The target is a bacterial protein containing a DUF306 domain. Its binding site centres on a helical stretch, bordered by two loops and part of a strand.

Target sequence: MGRGTGDPPINEAWHVVYLAGHPLPRLPNGRVPALRLDGESVRVSGFTGCNRLGGSYLLAGDSLEFIGLTTTRMACSQPGASVEMVLMQNLESVSHWRRKGKELELLDAKGALLVRLAPAEEEKPSS

The starting binder is a 63-residue minibinder: QYDYNYELVKYEFVEKGGKKYLLATLFDKKTKKERRFLMPAVKNPSVDYIKAYASLEEYFSLN

Computed backbone of the complex, before any changes:
């Protein structure tokens, strides 16, 4: 029995694993860009590679739209600044989601792949 | 403000397999040659987005 969460990608922690046409390598700051869609508040939150991000979302069937995305405004070094720029711009264009195995793919209106995400480690306090 | 290795020469929207992309021509300041990059046709693409995308694609391909 898998996660038992059904189809919608809510209440799950996601790490960005594909961006800018490539698998995302480990960033120098040791942090991984991340997203979480909260089913109760209907808010998205995460980490851009440099700043925290936040906003709201609309989800209906396989449709997904992010609304009012903002970030905190810490100064960014590279490559974190570029990761943030590309991720935020891509999230503004998300129109659909689909699961592919354990991964989540976020697509534009024409079905082009923008971002791929994998389940994040959920039990980190043990070590 | 970041100083990317690329300057934007031009871009155009293209379709491939029914999907819309942005094909950018960038001048590589290090090699002094133009290079082309295919990227998702995001809403309202900025010059910085295009430069950042190309820079990340190059960075990720080397790592």
């Amino acid at each position: 029995m898998g996660r038992g969460t059904g189809d919608p990608p809510i209440n799950e922690a996601w790490h960005v694993v594909y961006l800018a046409g490539h698998p995302l390598p480990r960033l120098p700051n040791g942090r991984v860009p991340a997203l979480r869609l909260d089913g109760e508040s209907v808010r998205v939150s995460g980490f851009t590679g440099c700043n925290r991000l936040g906003g709201s979302y609309l989800l209906a069937g396989d449709s997904l739209e992010f609304i009012g995305l903002t970030t905190t405004r810490m100064a960014c070094s590279q490559p974190g600044a570029s990761v943030e720029m590309v991720l935020m711009q891509n999230l503004e264009s998300v129109s659909h989601w689909r699961r592919k195995g354990k991964e989540l793919e976020l697509l534009d209106a024409k079905g082009a792949l923008l971002v791929r995400l994998a389940p994040a480690e959920e039990e980190k306090p043990s070590s | 403000q970041y100083d990317y290795n690329y300057e934007l020469v031009k871009y155009e929207f293209v379709e491939k397999g029914g999907k819309k992309y942005l094909l950018a021509t960038l001048f590589d300041k290090k090699t002094k040659k133009e290079r082309r990059f295919l990227m998702p046709a995001v809403k309202n693409p900025s010059v910085d987005y295009i430069k950042a995308y190309a820079s990340l694609e190059e960075y990720f391909s080397l790592n």

The binder's helix lies against the target's Ser82, Met85, Val86 and Gln89, and reaches the target loop from Ala20 to Pro25. All structures here are computed, and every statement about binding rests on prediction rather than measurement. Each variant changes the working design, the best binder so far, which is initially the starting sequence.

The first variant combines Y2H, K19V, Y53D and F60S. On the target, the original residues touch Cys76 and Ala81; Gly111 and Ala112; Ala20, Gly21 and Val86; and the loop from Ala20 to Pro25, respectively. The set is expected to reduce affinity greatly. The binder docks differently, with its His2 against the target's His15, Val17 and Val32 and the other new residues making no lasting contact. Replacing two helix aromatics with small polar groups probably removes too much nonpolar surface.

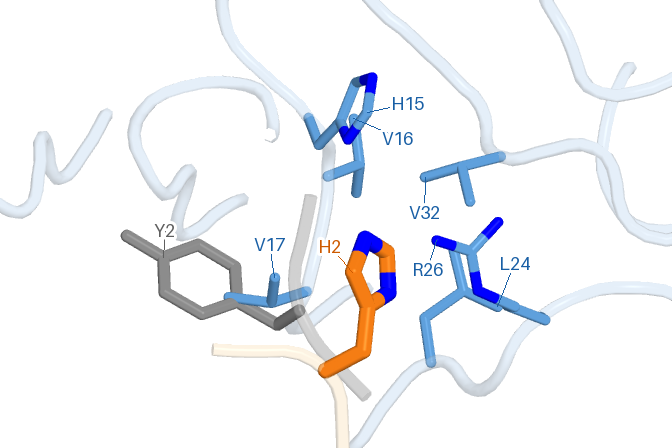
Y2H near the target's His15, Val17 and Val32, with the old binder laid onto the new pose, the old side chain gray, the new one orange and target residues blue. Dashes in these pictures mark polar contacts in a single prediction; some don't hold up in repeat predictions, and the text doesn't count them.

Next come E15L, Y21Q, L56D and S61G. Binder Leu56 rests on the target's Ala20, Ser82, Val83 and Val86, and binder Tyr21 on target Ala112; the other two make no stable contact. A large reduction in affinity is expected, and no reliable complex emerges. A plausible cause is the charge of aspartate in a mostly nonpolar hollow.

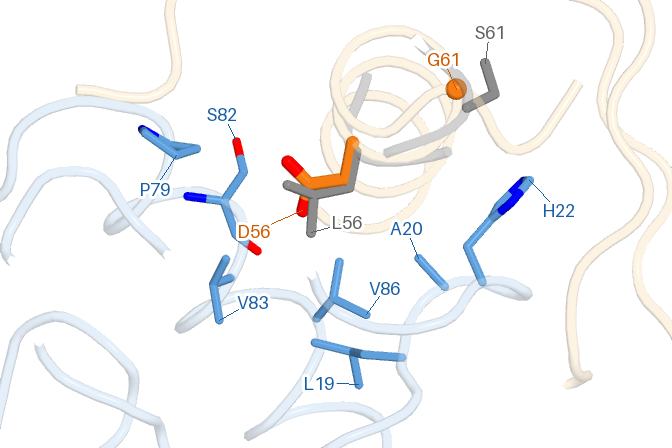
L56D and S61G overlaid on the earlier pose, with target Ala20, Ser82, Val83 and Val86.

Another variant makes Y2L, K43H, Y53K and S61H. Binder Tyr2, Lys43 and Tyr53 hydrogen-bond to the target's Cys76, Ser93 and Gly21, respectively. Affinity is expected to fall sharply. The binder's placement becomes uncertain, perhaps because lysine puts a charge beside the target's Ala20 and Val86.

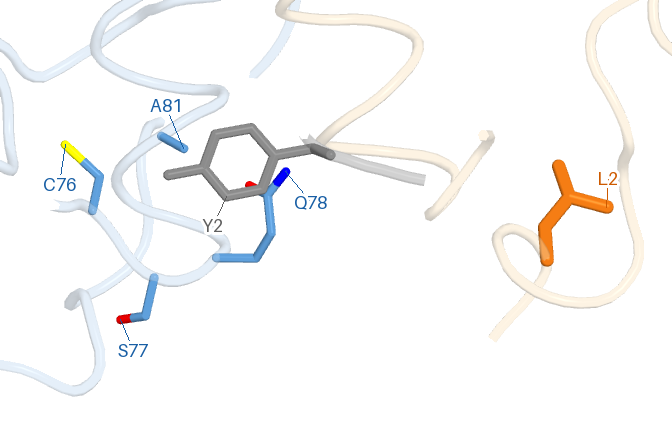
Y2L overlaid on the earlier pose, with target Cys76 and Ala81.

Y21I and P45I replace a tyrosine lying on the target's Ala112 and a proline grazing its Gln89. The pair is expected to reduce affinity. Neither isoleucine holds a contact, and binder Tyr49 loses its hydrogen bond to target Asn90. The proline may help shape the loop leading into the binder's helix.

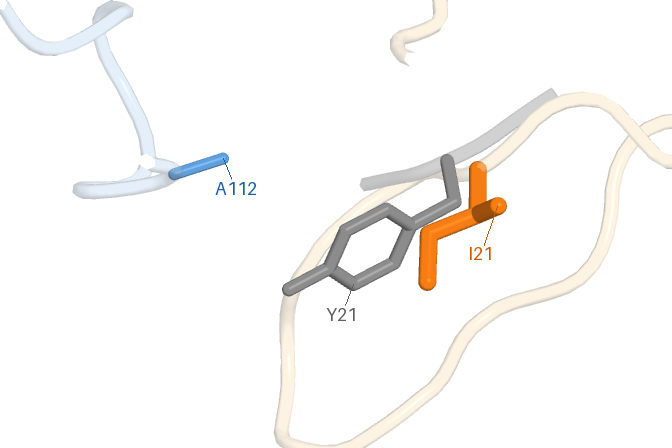
Y21I beside the target's Ala112.

Y49F and F60Y remove one hydroxyl and add another. Binder Tyr49 lies on the target's Met85, Val86 and Gln89 while bonding to Asn90, and binder Phe60 covers target Ala20, His22, Leu24 and Pro25. Together they are expected to reduce affinity substantially. Binder Phe49 keeps the packing but cannot make the hydrogen bond, while Tyr60 bonds to the backbone of target Pro23 and leaves Ala20 and Leu24. Either loss could matter.

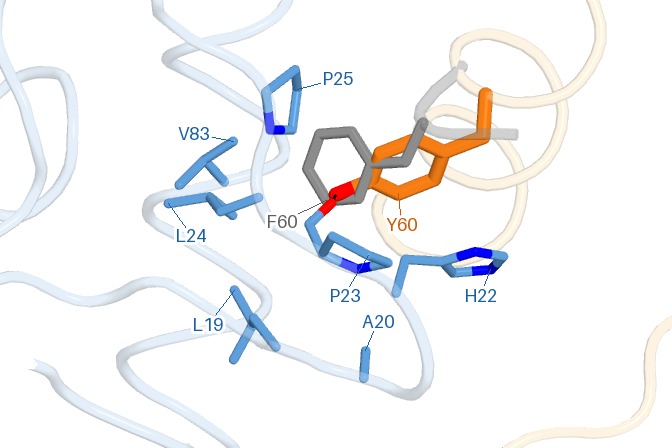
F60Y with the target's Ala20, His22, Pro23, Leu24 and Pro25.

Consider V42S, A52E, Y59F and S61Y. Binder Val42 meets the target's Gln89, Asn90 and Ser93, binder Ala52 its Ser82 and Met85, and binder Tyr59 its Pro79. The expected result is a steep loss of affinity, with no dependable binding arrangement. Glutamate may be too large and polar for the spot where the two helices meet.

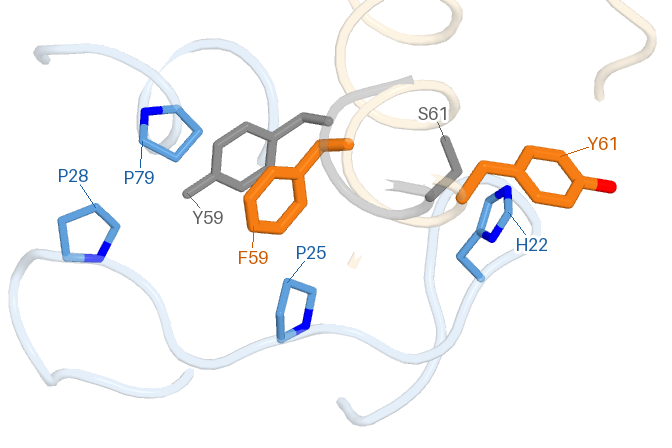
S61Y and Y59F overlaid on the earlier pose, with target Pro25, Pro28 and Pro79.

K19R, A52H, Y59E and F60L alter the lysine beside target Gly111 and Ala112, the alanine against Ser82 and Met85, and the rings on Pro79 and Pro25. These changes are expected to reduce affinity markedly. The complex cannot be placed with confidence; crowding at binder position 52 and the loss of both rings are possible causes.

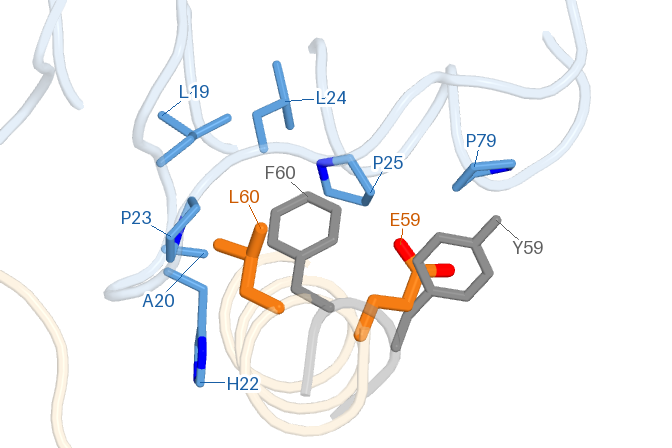
F60L and Y59E overlaid on the earlier pose, with target His22, Pro25 and Pro79.

K19R now joins K20L, Y49F and F60D. The two lysines sit near the target's Asp108 to Ala112, while the rings touch its helix and its His22 loop. Lower affinity is expected. The binder's Arg19 keeps target Ala112, but its Leu20 has no partner, Asp60 only brushes target Pro23, and Phe49 lacks the bond to target Asn90. The last two losses seem the likeliest causes.

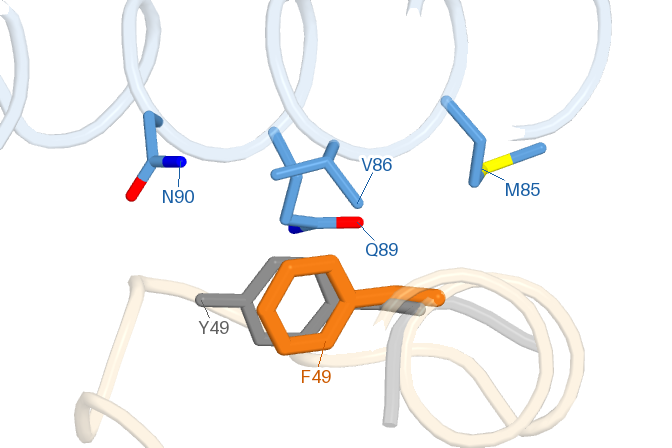
Y49F with the target's Met85, Val86, Gln89 and Asn90.

G18Y, K19W, Y49S and F60I replace the same two rings, along with residues near the target's Lys110 to Ala112. This variant is expected to reduce affinity severely and yields no trustworthy complex. Serine retains a hydroxyl but probably lacks tyrosine's reach and packing surface.

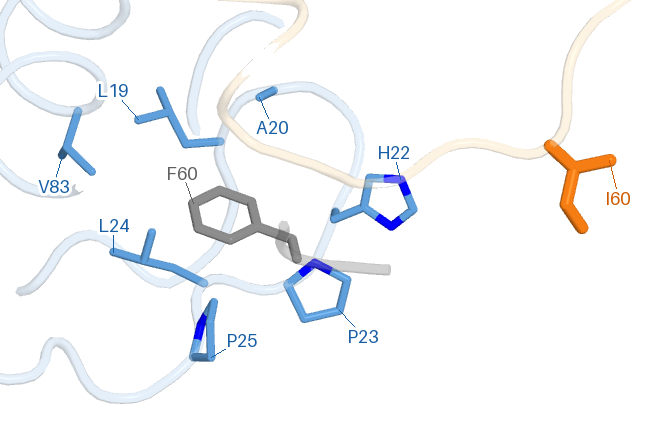
F60I overlaid on the earlier pose, with target Ala20, His22, Leu24 and Pro25.

The next variant carries K19R, P40W, P45A and E57F, whose original residues touch the target's Gly111 and Ala112, Leu114, Gln89 and His22, respectively. Affinity is expected to decline. Binder Trp40 spreads over target Ala20, Gly21, Leu113 and Leu114, binder Arg19 bonds to the target's Leu113 backbone, and binder Phe57 stays on His22. However, binder Tyr53 loses its bond to target Gly21, so the tryptophan may gain contacts at its neighbours' expense.

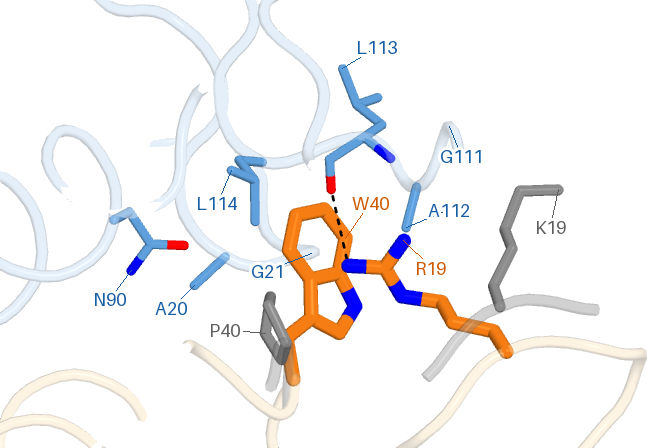
P40W and K19R with the target's Ala20, Gly21, Ala112, Leu113 and Leu114.

Y2F, K19R, P40L and N44L affect contacts with the target's Cys76, Ala112, Leu114 and Gln89, respectively. A major reduction in affinity is expected, and the binder's position is unresolved. The contacts do not reveal which change is responsible.

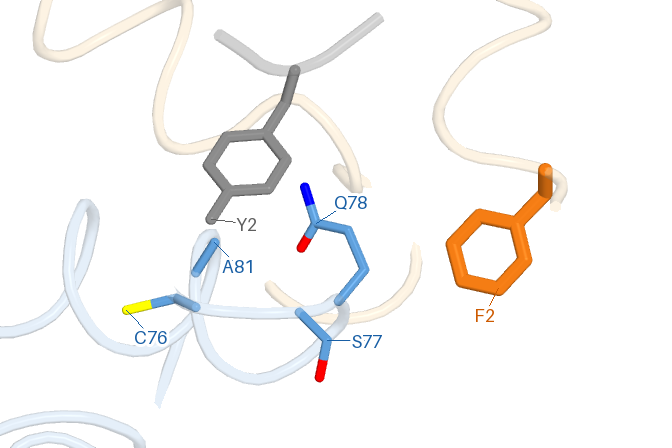
Y2F overlaid on the earlier pose, with target Cys76 and Ala81.

Y49F and F60Y return with K19E and P45M. The old residues touch, in that order, the target's helix, its His22 loop, Ala112 and, lightly, Gln89. The combination is expected to reduce affinity. Binder Tyr60 covers target His22 through Pro25, but binder Glu19 loses contact and Phe49 gives up target Met85 and Asn90. The missing hydrogen bond is again a suspect, though it is unclear why the penalty is smaller than for the pair alone.

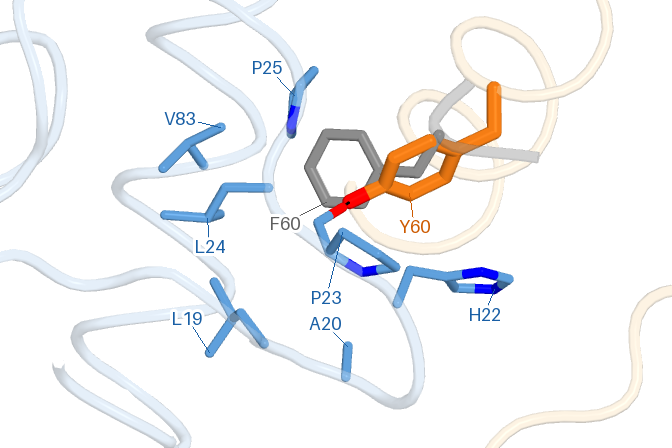
F60Y with the target's His22, Pro23, Leu24 and Pro25.

K19W and Y53I replace the lysine on target Gly111 and Ala112, and the tyrosine that lies on Ala20 and Val86 and bonds to Gly21. Affinity is expected to stay about the same, so the working design stands. Both new residues keep the packing, but the bond to target Gly21 disappears. This suggests that binder position 53 needs nonpolar bulk more than a hydroxyl.

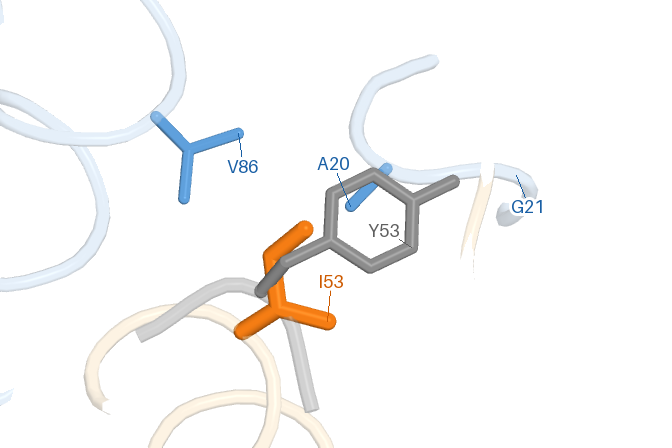
Y53I with the target's Ala20, Gly21 and Val86.

K19Q and P45K change the same lysine and the proline next to target Gln89. They are expected to reduce affinity. Binder Gln19 keeps only target Ala112, and binder Lys45 still just grazes Gln89. Contacts with target Leu114 and Ser93 are lost even as others form at His22, Pro25 and Arg26, possibly because the binder's loop shifts without its proline.

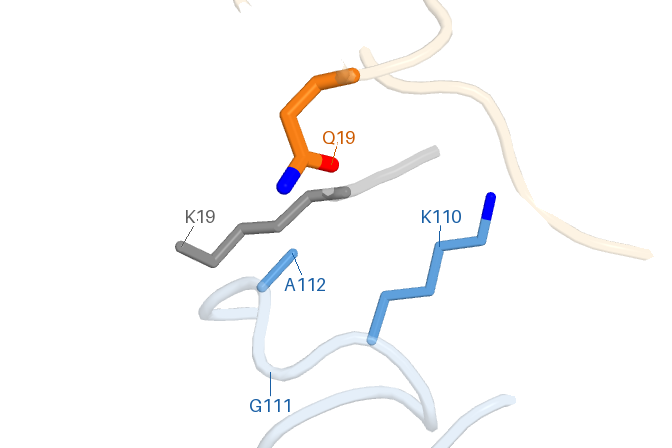
K19Q with the target's Lys110, Gly111 and Ala112.

Now take Y2F, V42I, K43R and E57W. The original residues touch the target's Cys76 and Ala81; Gln89, Asn90 and Ser93; Ser93; and His22, respectively. This set is expected to enhance affinity, and it becomes the working design. Binder Trp57 covers target His22 and Leu24, and binder Tyr53 gains a bond to His22. Binder Phe2 keeps target Ala81, while the binder's Ile42 and Arg43 touch only lightly. The broad tryptophan ring is a plausible contributor, but no variant isolates it.

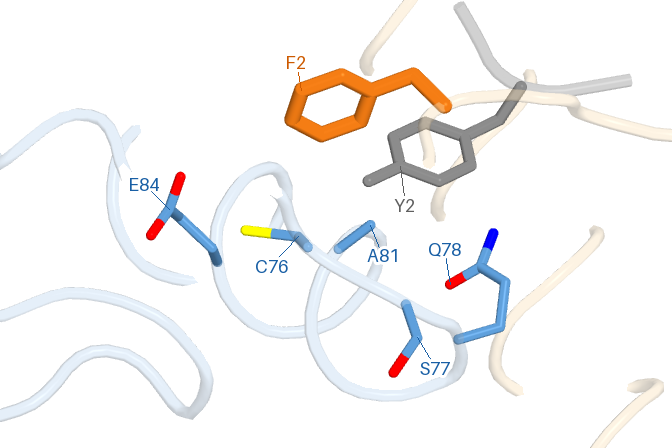
Y2F with the target's Cys76, Ser77, Gln78 and Ala81.

On this background, F2Y and A52G change the ring on target Ala81 and the methyl group against Ser82 and Met85. Affinity is expected to drop considerably. Binder Tyr2 adds contacts, including a bond to target Glu84, but binder Gly52 scarcely reaches the target and Tyr49 loses target Met85 and Asn90. Glycine probably leaves a gap and loosens the helix.

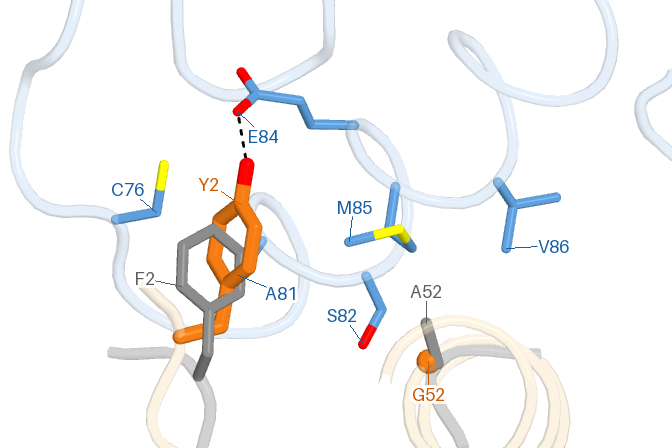
F2Y and A52G with the target's Ala81, Ser82, Glu84 and Met85.

F2L, I42L, R43P and Y53A replace the ring on target Ala81, two residues loosely near Ser93, and the tyrosine on Ala20, His22 and Val86. They are expected to reduce affinity greatly. Binder Leu42 settles on target Gln89 and Asn90, but binder Leu2 loses contact and Ala53 hardly reaches target Val86. Alanine is likely too small for this patch.

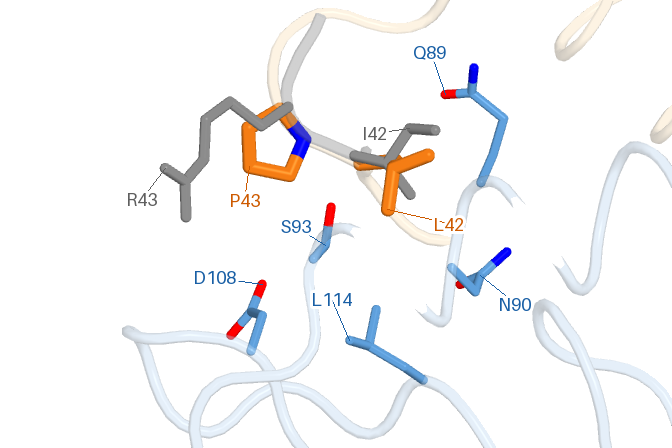
I42L and R43P with the target's Gln89, Asn90 and Ser93.

Y49F, Y53E, W57F and F60Y change four helix aromatics that together cover the target's Met85 to Asn90, Ala20 to Pro25, and Pro79. A large loss of affinity is expected, and no convincing complex forms. Likely liabilities are the charge beside target Val86 and the removal of the hydroxyl that bonds to Asn90.

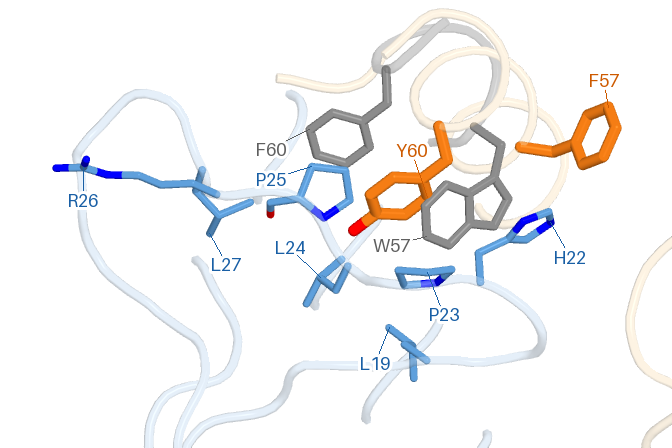
W57F and F60Y overlaid on the earlier pose, with target His22, Leu24 and Pro25.

Q1V and Y53L replace a glutamine with no lasting contact and the tyrosine that rests on target Ala20 and Val86, bonding to Ala20 and His22. The pair is expected to enhance affinity and is carried forward. Binder Leu53 keeps the packing without either bond, and binder Phe60 now reaches target Leu27. Since binder Val1 stays clear of the target, a better nonpolar fit at position 53 is the likelier explanation, although the changes are not tested separately.

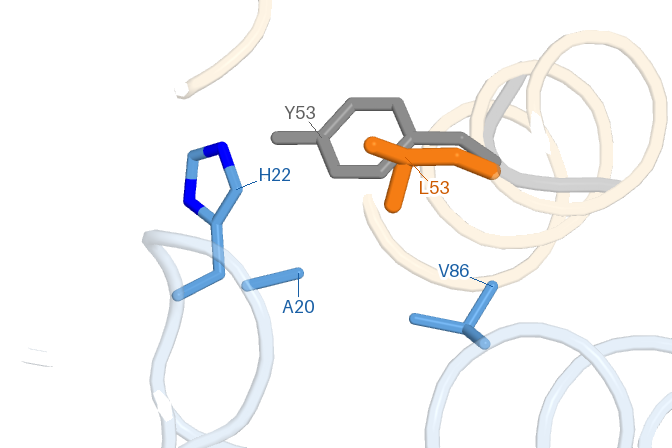
Y53L with the target's Ala20, His22 and Val86.

This is the best design overall. It carries Q1V, Y2F, V42I, K43R, Y53L and E57W, has a confidently modelled interface, and is expected to bind far more strongly than the starting binder.

Final sequence: VFDYNYELVKYEFVEKGGKKYLLATLFDKKTKKERRFLMPAIRNPSVDYIKALASLWEYFSLN

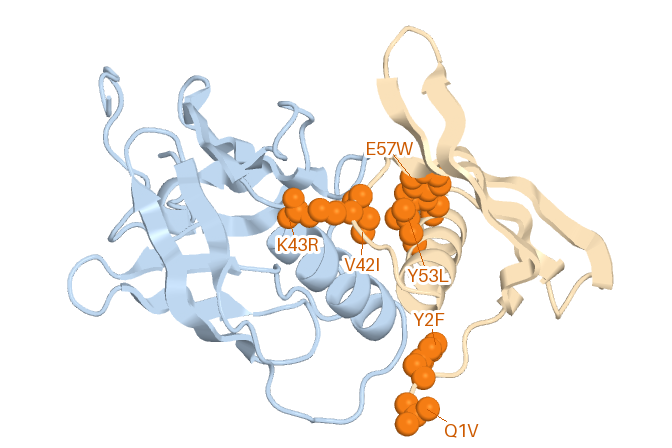
The final complex, with the target pale blue, the binder pale orange and side chains that differ from the start as orange spheres.

For this target, the predictions favor a binder helix with a largely nonpolar face, though the grouped changes make each preference an inference. Binder Tyr49 should lie along target Met85, Val86 and Gln89 and bond to Asn90. Position 52 suits alanine against target Ser82 and Met85, while leucines at 53 and 56 cover target Ala20, Val86, Ser82 and Val83. Aromatic side chains meet the flanking regions: the binder's Trp57 on target His22, Tyr59 on Pro28 and Pro79, Phe60 on Pro25, Leu27 and Pro79, and Phe2 near Ala81.

The predictions disfavor charge at binder positions 53 and 56, glycine or bulk at 52, loss of the tyrosine at 49, and replacement of Phe60, Pro40 or Pro45. Contacts around target Gly111 and Ala112 appear dispensable, and extra hydrogen bonds at the edge do not seem to make up for a disturbed central helix.